The nanobody studied here covered a largely helical face of its target, a GLOBIN domain-containing protein from Ascaridoidea. That face offered an aromatic, greasy hollow, flanked by charged side chains of both signs. Structures and binding changes alike were a computational model's predictions; nothing was observed at the bench.

Target sequence: MYRLEYCNNLRPRCMDRLNARQRHIVQETFKVLDEDAAKAGLTIYARLLCKYPQYKNIWPQFRAIPDSSLVMSRELQMYGIVFMNAMRYIVDNIDNDEAIKEKIISIAGSHKKWGVHKTHIKNILVELLEVLCDRLRRNDPEVNDAWTVFIITLADLIDEVAN
Starting nanobody: QVQLVESGGGLVQAGDSLRLSCAASGRTSSIDAMGWFRQAPGKERERVASIDTGGSITDYADSVKGRFTISRDNAKRTLYLQMNTLKPEDTAVYYCAALEYFDWSYWGQGTQVTVSS

This is the structural model for those sequences.
Amino acid sequence: MYRLEYCNNLRPRCMDRLNARQRHIVQETFKVLDEDAAKAGLTIYARLLCKYPQYKNIWPQFRAIPDSSLVMSRELQMYGIVFMNAMRYIVDNIDNDEAIKEKIISIAGSHKKWGVHKTHIKNILVELLEVLCDRLRRNDPEVNDAWTVFIITLADLIDEVAN
Amino acid sequence: QVQLVESGGGLVQAGDSLRLSCAASGRTSSIDAMGWFRQAPGKERERVASIDTGGSITDYADSVKGRFTISRDNAKRTLYLQMNTLKPEDTAVYYCAALEYFDWSYWGQGTQVTVSS
């Protein structure tokens, strides 16, 4: 069975678990991260690799960067932007199932190749939420709930396509 | 989906300059970054320079810093590599590549650069 056939069996509405208010919250609060996407992406990856140093070895693009210069490297800044571009696309298209399915297929293909699993995806997205909460300078339960549903939904969708 | 075509290679003397171009066509909206790679005979392909599609982050291999400059013309969908103060060690086939997500998925056919002493 081809992966494309598998992907075509995805649910008609990819973000069904989020209600309209939660989708709005995700879109509006993401703008706070996106005001300085390069810094946000770098901070997310720096936090991730601080908590999970072994994750450096999962992505081929990180393996060549010396540990002593990793968090200040232009390569990590570049990949932070790549991460934020992917997130921006998904968030901007949160109500567009076709756009999300297309993006998920692309992401999942890379993740399967590198052995990136659901747990790795959730851990990165948790770090995104932590950086977001720091920038909002508050711990709003409604924002946390919306993002938690979004994180779980996105991680599940990517994992379903990859496996 | 994305096609990349390099041009501008050739035979030059040490100390000369050369400018490589890469024309991109097809579905380029998913491209996060572009870069130049090179492969000398008997060696592994190595990244030379890269630039994100927004143009905010450039990165260079240590061996070319200060001598090479990567740039883009978004209107022409063209990537450039300005190579100054060329050395015999820069002799290689140079490839244009495009990054989709975290994968360098698209590659040109390559253009030969030969630097004679």

Residues were numbered sequentially along each chain, not by an antibody scheme. In the starting model, the binder's F102 (CDR3) filled the hollow formed by the target's Y45, Q61, Y79, V82, F83 and W114. Beside it, Y101 lay against A86, I107, S110 and H111, and D103 paired with K113. In CDR2, D52, I57 and D59 covered the stretch from R74 to I81. D32 (CDR1) met V82 and N85, while R27 and the framework residue R47 formed salt bridges with E102 and E75. Each round below altered the parent sequence, the best design up to that point.

Round 1: F102W

F102W exchanged one CDR3 aromatic for a larger one. The phenylalanine had touched Y45, Q61, Y79, V82, F83 and W114 of the target.

With this mutation the binder was predicted to hold the target more loosely, and the parent sequence stood. The model could not place W102 dependably, so no new contacts can be read. The hollow may have lacked room for the bulkier ring.

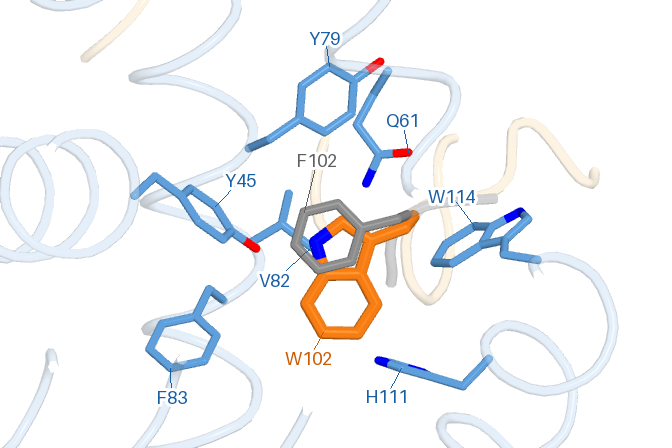
F102W, with the old side chain in gray, the new one in orange and target residues, including Y45, Y79 and W114, in blue. Only one of the repeated predictions is pictured each time, with dashes for its possible hydrogen bonds; the text follows the consensus of the predictions, so the two can differ.

Round 2: D32W, S56A and I57L

D32 in CDR1 had lain against the target's V82 and hydrogen-bonded to N85. In CDR2, S56 sat at the margin near I81, and I57 covered R74, Q77, M78 and I81.

Predicted binding strength seemed far lower than for the parent sequence, which was kept. None of the three new side chains had a reliable position. Losing the polar, charged D32 may have contributed, but the round could not separate the mutations.

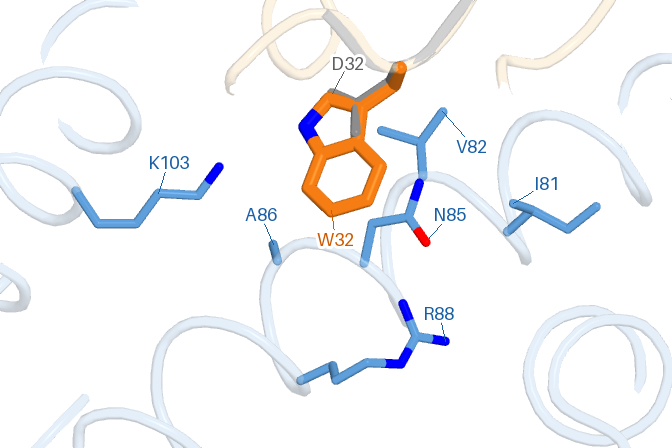
D32W laid onto the earlier design's pose, near the target's I81, V82, N85, A86, R88 and K103.

Round 3: I57L

This round took I57L alone. The isoleucine rested on the target's R74, Q77, M78 and I81.

The mutation was expected to leave binding about as it was, and the parent sequence was retained. L57 kept Q77, M78 and I81 but lost R74, while the binder's D52 gained I81. The two aliphatic side chains are alike in size and polarity, which probably explains the small effect.

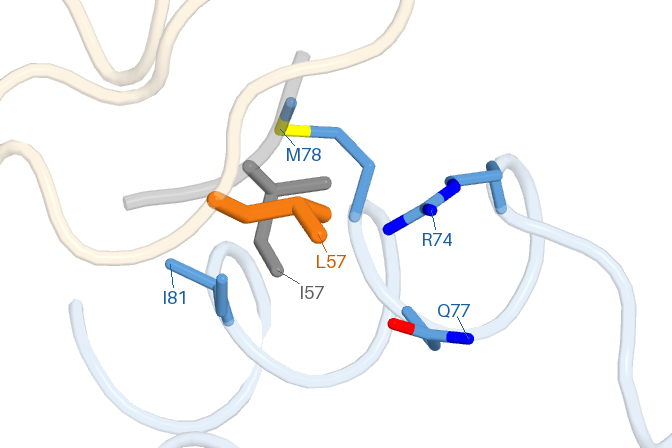
I57L beside the target's R74, Q77, M78 and I81.

Round 4: Y101W

Y101 in CDR3 had contacted the target's A86, I107, S110 and H111, with a hydrogen bond to H111.

Within the binder, this change was predicted to decrease affinity for the target; the parent sequence was unchanged. W101 reached V82, A86, I107 and W114 but gave up S110 and H111. Nearby, D52 gained I81, I57 lost R74 and F102 lost F83. The missing hydrogen bond to H111 is a likely cost.

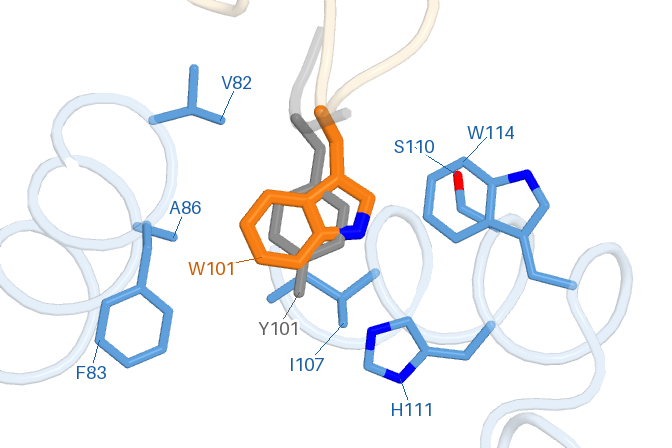
Y101W among the target's V82, F83, A86, I107, S110, H111 and W114.

Round 5: F102N

F102N put a small polar amide where the phenylalanine had filled the hollow between Y45, Q61, Y79, V82, F83 and W114.

Applied to this binder, it yielded a much looser predicted binder, and the parent sequence remained. N102 had no trustworthy placement. An amide probably could not replace the ring's greasy contact.

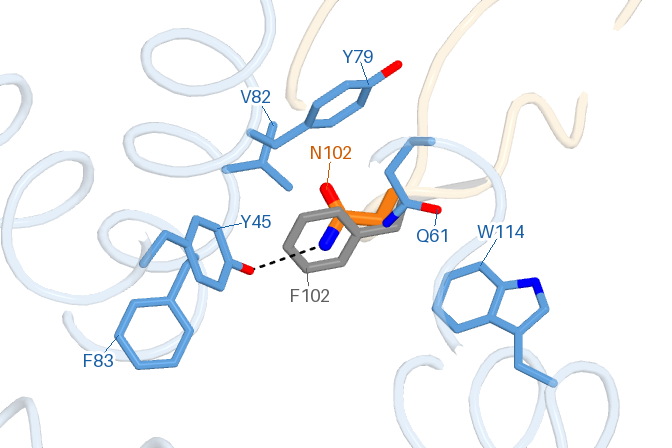
F102N facing the target's Y45, Q61, Y79, V82, F83 and W114.

Round 6: S50T, I51F and I57L

All three mutations fell in CDR2. S50 and I51 had only grazed the target's M78, whereas I57 covered R74, Q77, M78 and I81.

The variant was predicted to bind about as tightly as the parent sequence, which was not replaced. T50 and F51 still only skirted M78, and L57 kept all four contacts. A33 gained M78 and D52 gained I81; D59 moved away from E75, and F102 lost F83. Positions 50 and 51 probably mattered little because they lay at the interface's edge.

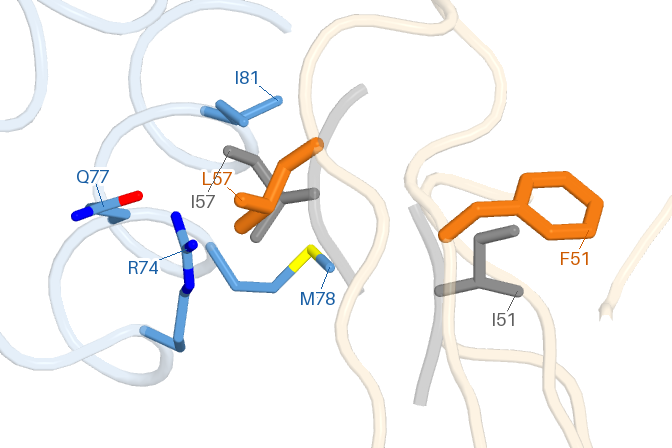
I57L and I51F near the target's R74, Q77, M78 and I81.

Round 7: D59N and F102T

D59 in CDR2 had touched the target's R74 while sitting near E75, which is also negative. F102 still occupied the aromatic hollow.

Predicted binding strength seemed lower than for the parent sequence, which was kept. N59 held R74 and hydrogen-bonded to the backbone of E75. T102 touched Y79, hydrogen-bonded to W114 and, through its own backbone, to Q61, but lost Y45, V82 and F83. D103 exchanged its salt bridge with K113 for a hydrogen bond to W114. Y101 traded H111 for V82, and I57 lost R74. The loss of aromatic bulk at 102 may have outweighed any gain at 59, though the two were not tested apart.

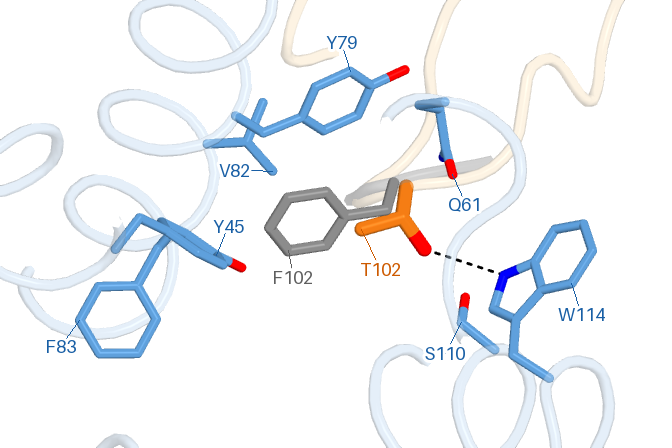
F102T near the target's Y45, Q61, Y79, V82, F83, S110 and W114.

Round 8: I57L and L99I

I57 kept its usual contacts with R74, Q77, M78 and I81. L99, in CDR3, came only marginally near the target's Y79 and V82.

The pair was expected to weaken binding greatly, so the parent sequence stood. Neither new side chain was placed with confidence. I57L alone had been roughly neutral in round 3, which points to L99I or to the combination. The contacts do not explain so large a drop from so conservative a change.

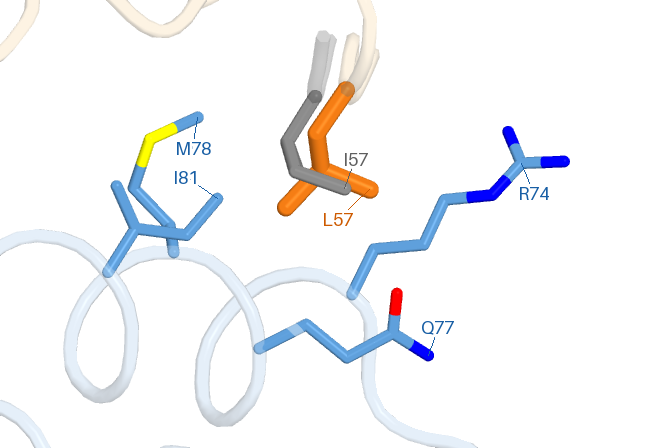
I57L beside the target's R74, Q77, M78 and I81.

Round 9: S56L and D59N

S56 had only brushed the target's I81. D59 touched R74 and lay near the negative E75.

Within the binder, these changes were predicted to increase affinity for the target, and both were carried forward. L56 made firm contact with I81; N59 kept R74 and hydrogen-bonded to the backbone of E75. L99 gained Y79, while D52 lost M78 and F102 lost F83. Added greasy contact at 56 and relief of like charges at 59 could both have helped; their shares are unknown.

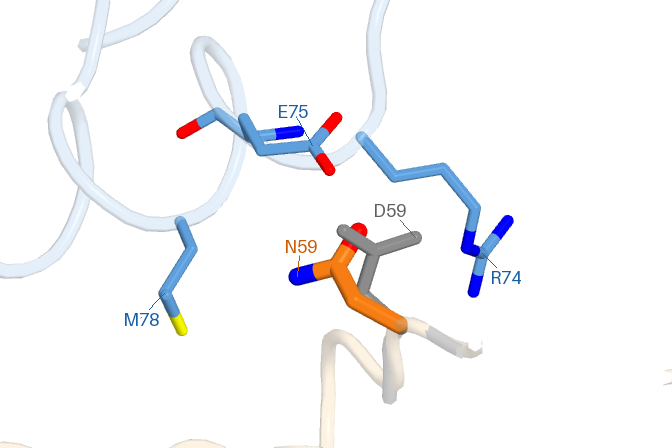
D59N beside the target's R74, E75 and M78.

Round 10: G54R and F102Y

G54 in CDR2 had no steady contact with the target. In the new parent sequence, F102 touched Y45, W59, Y79, V82 and W114, and its backbone hydrogen-bonded to Q61.

The double mutation yielded a predicted binder about equivalent to the parent sequence, which was retained. Y102 kept these contacts and added a hydrogen bond to Y45. R54 lay against the target's R88, also positive. A33 gained M78, but Y101 lost A86 and D103 lost a hydrogen bond to S110. The crowding of two positive charges may have offset the tyrosine's new bond.

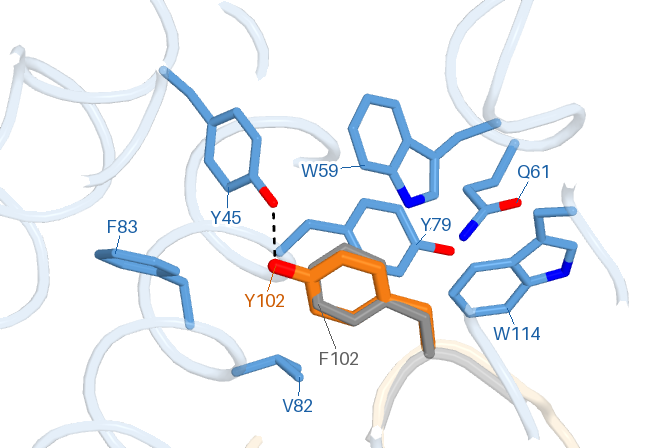
F102Y near the target's Y45, W59, Q61, Y79, V82, F83 and W114.

Round 11: D52V, N59D and F102Y

D52 now only skimmed the target's M78 and I81. N59 touched R74 and bonded to the backbone of E75, and F102 filled the hollow. N59D restored the starting residue.

This variant was predicted to bind the target more loosely, leaving the parent sequence in place. V52 settled against M78 and I81, but L56 lost I81 and I57 lost M78. D59 again sat near E75. Y102 hydrogen-bonded to Y45 and touched Q61, but lost W59 and its backbone bond to Q61. V52's gain may have come at its neighbors' expense, though three mutations were mixed.

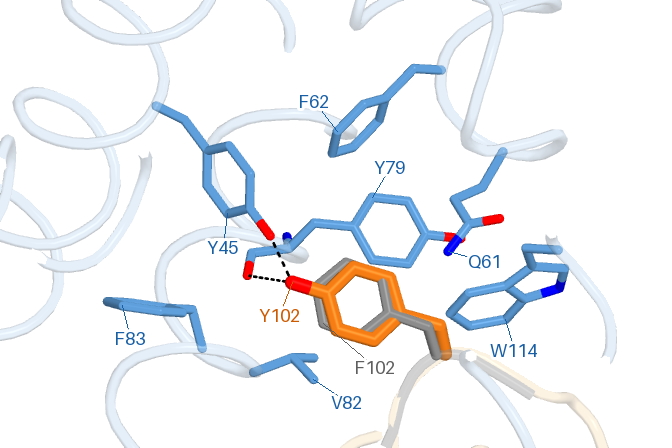
F102Y near the target's Y45, Q61, F62, Y79, V82, F83 and W114.

Round 12: D52V, G54R and F102Y

Here D52V joined the pair from round 10. D52 skimmed M78 and I81, G54 had no steady contact, and F102 filled the hollow.

Predicted binding strength seemed lower than for the parent sequence, which was kept. V52 again gained M78 and I81 while L56 lost I81; L99 also lost Y79. R54 stood near R88, and Y102 kept the hollow's contacts and bonded to Y45. As G54R with F102Y had been about level, D52V probably accounted for the drop in this setting, perhaps by displacing greasy neighbors.

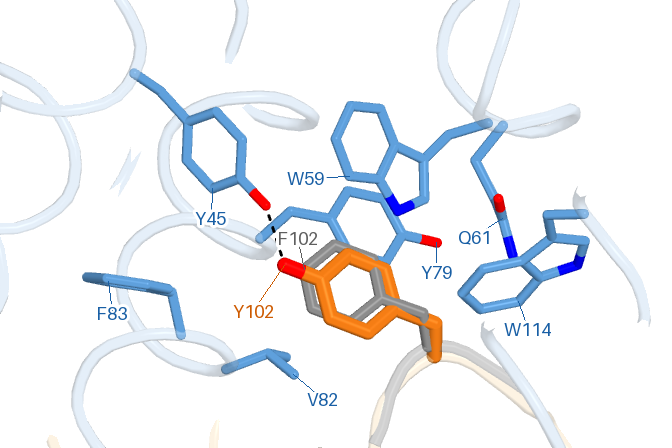
F102Y near the target's Y45, W59, Q61, Y79, V82, F83 and W114.

Round 13: L56W and F102Y

L56 had rested on the target's I81, and F102 in the hollow.

The pair was expected to weaken binding, and the parent sequence did not change. W56 still met I81, and A33 and D52 both gained M78. Y102 bonded to Y45 but lost its backbone bond to Q61. The larger ring at 56 won no new target residue, yet the contacts do not clearly explain the loss.

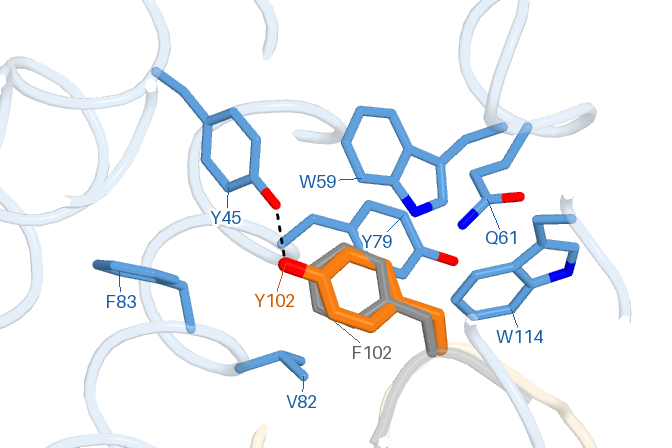
F102Y near the target's Y45, W59, Q61, Y79, V82, F83 and W114.

Round 14: D103L

D103 in CDR3 had formed a salt bridge with the target's K113 and a hydrogen bond to S110.

Within the binder, this change was predicted to decrease affinity for the target, so the parent sequence stood. L103 lay against W114 but lost both polar partners. A33 gained M78, and L99 lost Y79. Leaving K113 without its negative partner was probably costly.

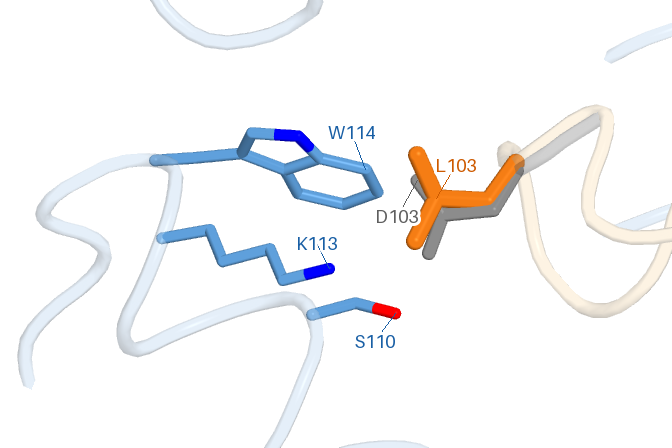
D103L beside the target's S110, K113 and W114.

Round 15: N59D, F102Y and D103E

N59 touched R74 and bonded to the backbone of E75; F102 filled the hollow; D103 paired with K113 and bonded to S110. N59D again restored the starting aspartate.

Together the mutations yielded a tighter predicted binder, and all three were carried forward. E103 kept the salt bridge with K113 and reached W114, though it lost S110. Y102 bonded to Y45 and touched Q61, but lost W59 and its backbone bond. D59 kept R74 near the unfavorable E75, while A33 and D52 gained M78. A longer acid that kept its charge pairing may have helped, but no single mutation can be credited.

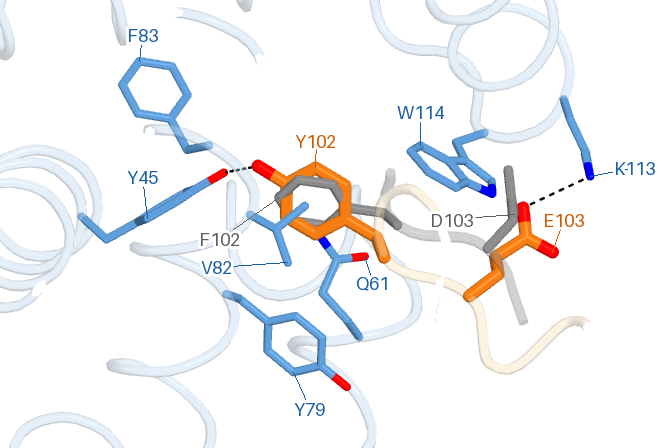
F102Y and D103E near the target's Y45, Q61, Y79, V82, F83, K113 and W114.

Round 16: L99F

L99 had rested on the target's Y79, next to the hollow.

With L99F the binder was predicted to hold the target far more loosely, and the parent sequence was kept. F99 had no dependable position. The larger aromatic ring may not have fitted there.

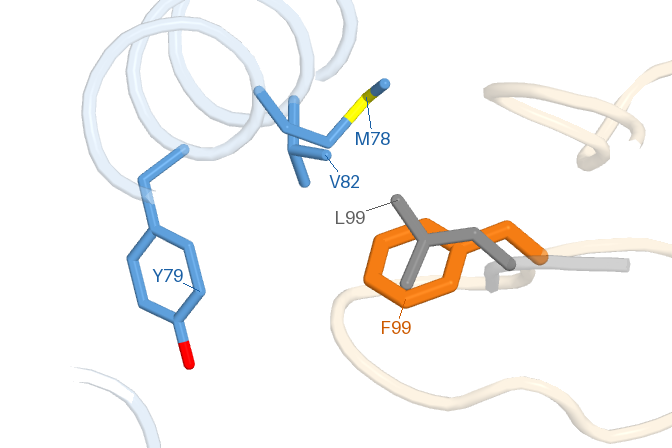
L99F near the target's M78, Y79 and V82.

Round 17: G54R

G54R returned, this time alone. The glycine had no steady contact with the target.

Predicted binding strength seemed higher than for the parent sequence, and the mutation was carried forward. R54 formed a salt bridge with the target's D34, while still lying against the positive R88; L99 lost Y79. The salt bridge, absent in round 10, probably paid for the nearby like charge.

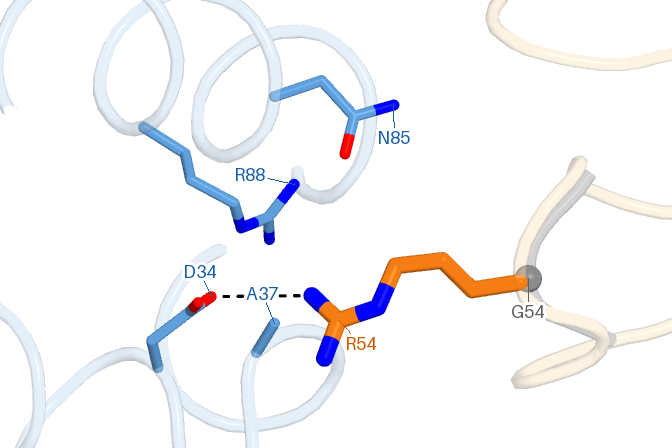
G54R near the target's D34, A37, N85 and R88.

Round 18: L56G, L99S and Y101Q

L56 now touched the target's A38 and I81, and L99 touched M78. Y101 met I107, S110, H111 and W114, with a hydrogen bond to H111.

The three mutations were expected to weaken binding severely, and the parent sequence was kept. None of the new side chains was placed reliably. Removing greasy or aromatic bulk at three sites at once probably hurt, but the shares cannot be divided.

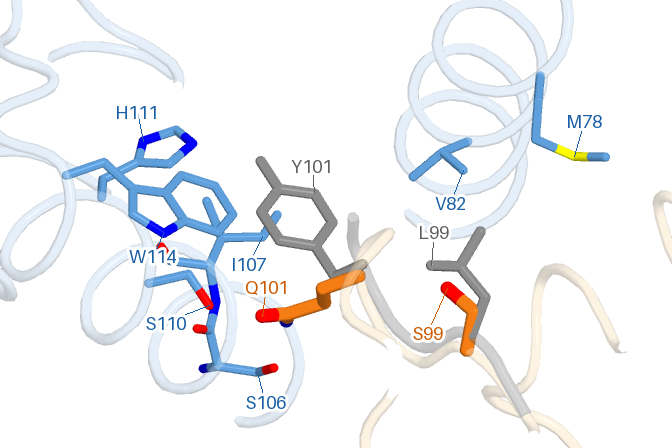
Y101Q and L99S laid onto the earlier design's pose, near the target's M78, V82, S106, I107, S110, H111 and W114.

The best design overall was therefore the one from round 17. It differed from the start by G54R, S56L, F102Y and D103E, with D59 back to its original identity, and was predicted to bind far more tightly than the start.

Final nanobody: QVQLVESGGGLVQAGDSLRLSCAASGRTSSIDAMGWFRQAPGKERERVASIDTRGLITDYADSVKGRFTISRDNAKRTLYLQMNTLKPEDTAVYYCAALEYYEWSYWGQGTQVTVSS

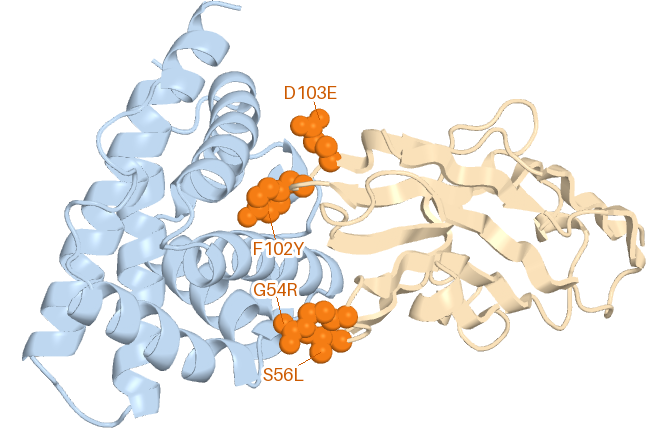
The whole final complex, with the target in pale blue, the binder in pale orange and the side chains changed from the start as orange spheres.

What this target wants from a binder

The predictions favor a CDR3 built around the aromatic hollow. Position 102 needs a phenylalanine or tyrosine: tryptophan and asparagine did worse alone, and threonine did worse alongside D59N. Tyrosine was never tested by itself. Position 101 favors tyrosine, which reaches H111; tryptophan was poorer. Position 103 needs an acid to face K113. Leucine lost ground, and glutamate was tried only in a successful combination. Leucine is the safest choice at 99, since every replacement coincided with a large loss, although only phenylalanine was tested alone.

In CDR2, leucine at 56 suits the greasy patch around I81, with the caveat that it arrived together with D59N. Isoleucine and leucine look interchangeable at 57. Arginine at 54 helps when it can pair with D34, but was about neutral in an earlier combination. Aspartate at 52 is better left alone, as valine accompanied two losses. Position 59 remains open, because both aspartate and asparagine appeared in improved designs. D32 was replaced only within a failed triple, and the salt bridges from R27 and R47 were never tested.

The main things to avoid are small polar side chains in the hollow, oversized rings at 99 and 102, and the loss of the negative charge facing K113.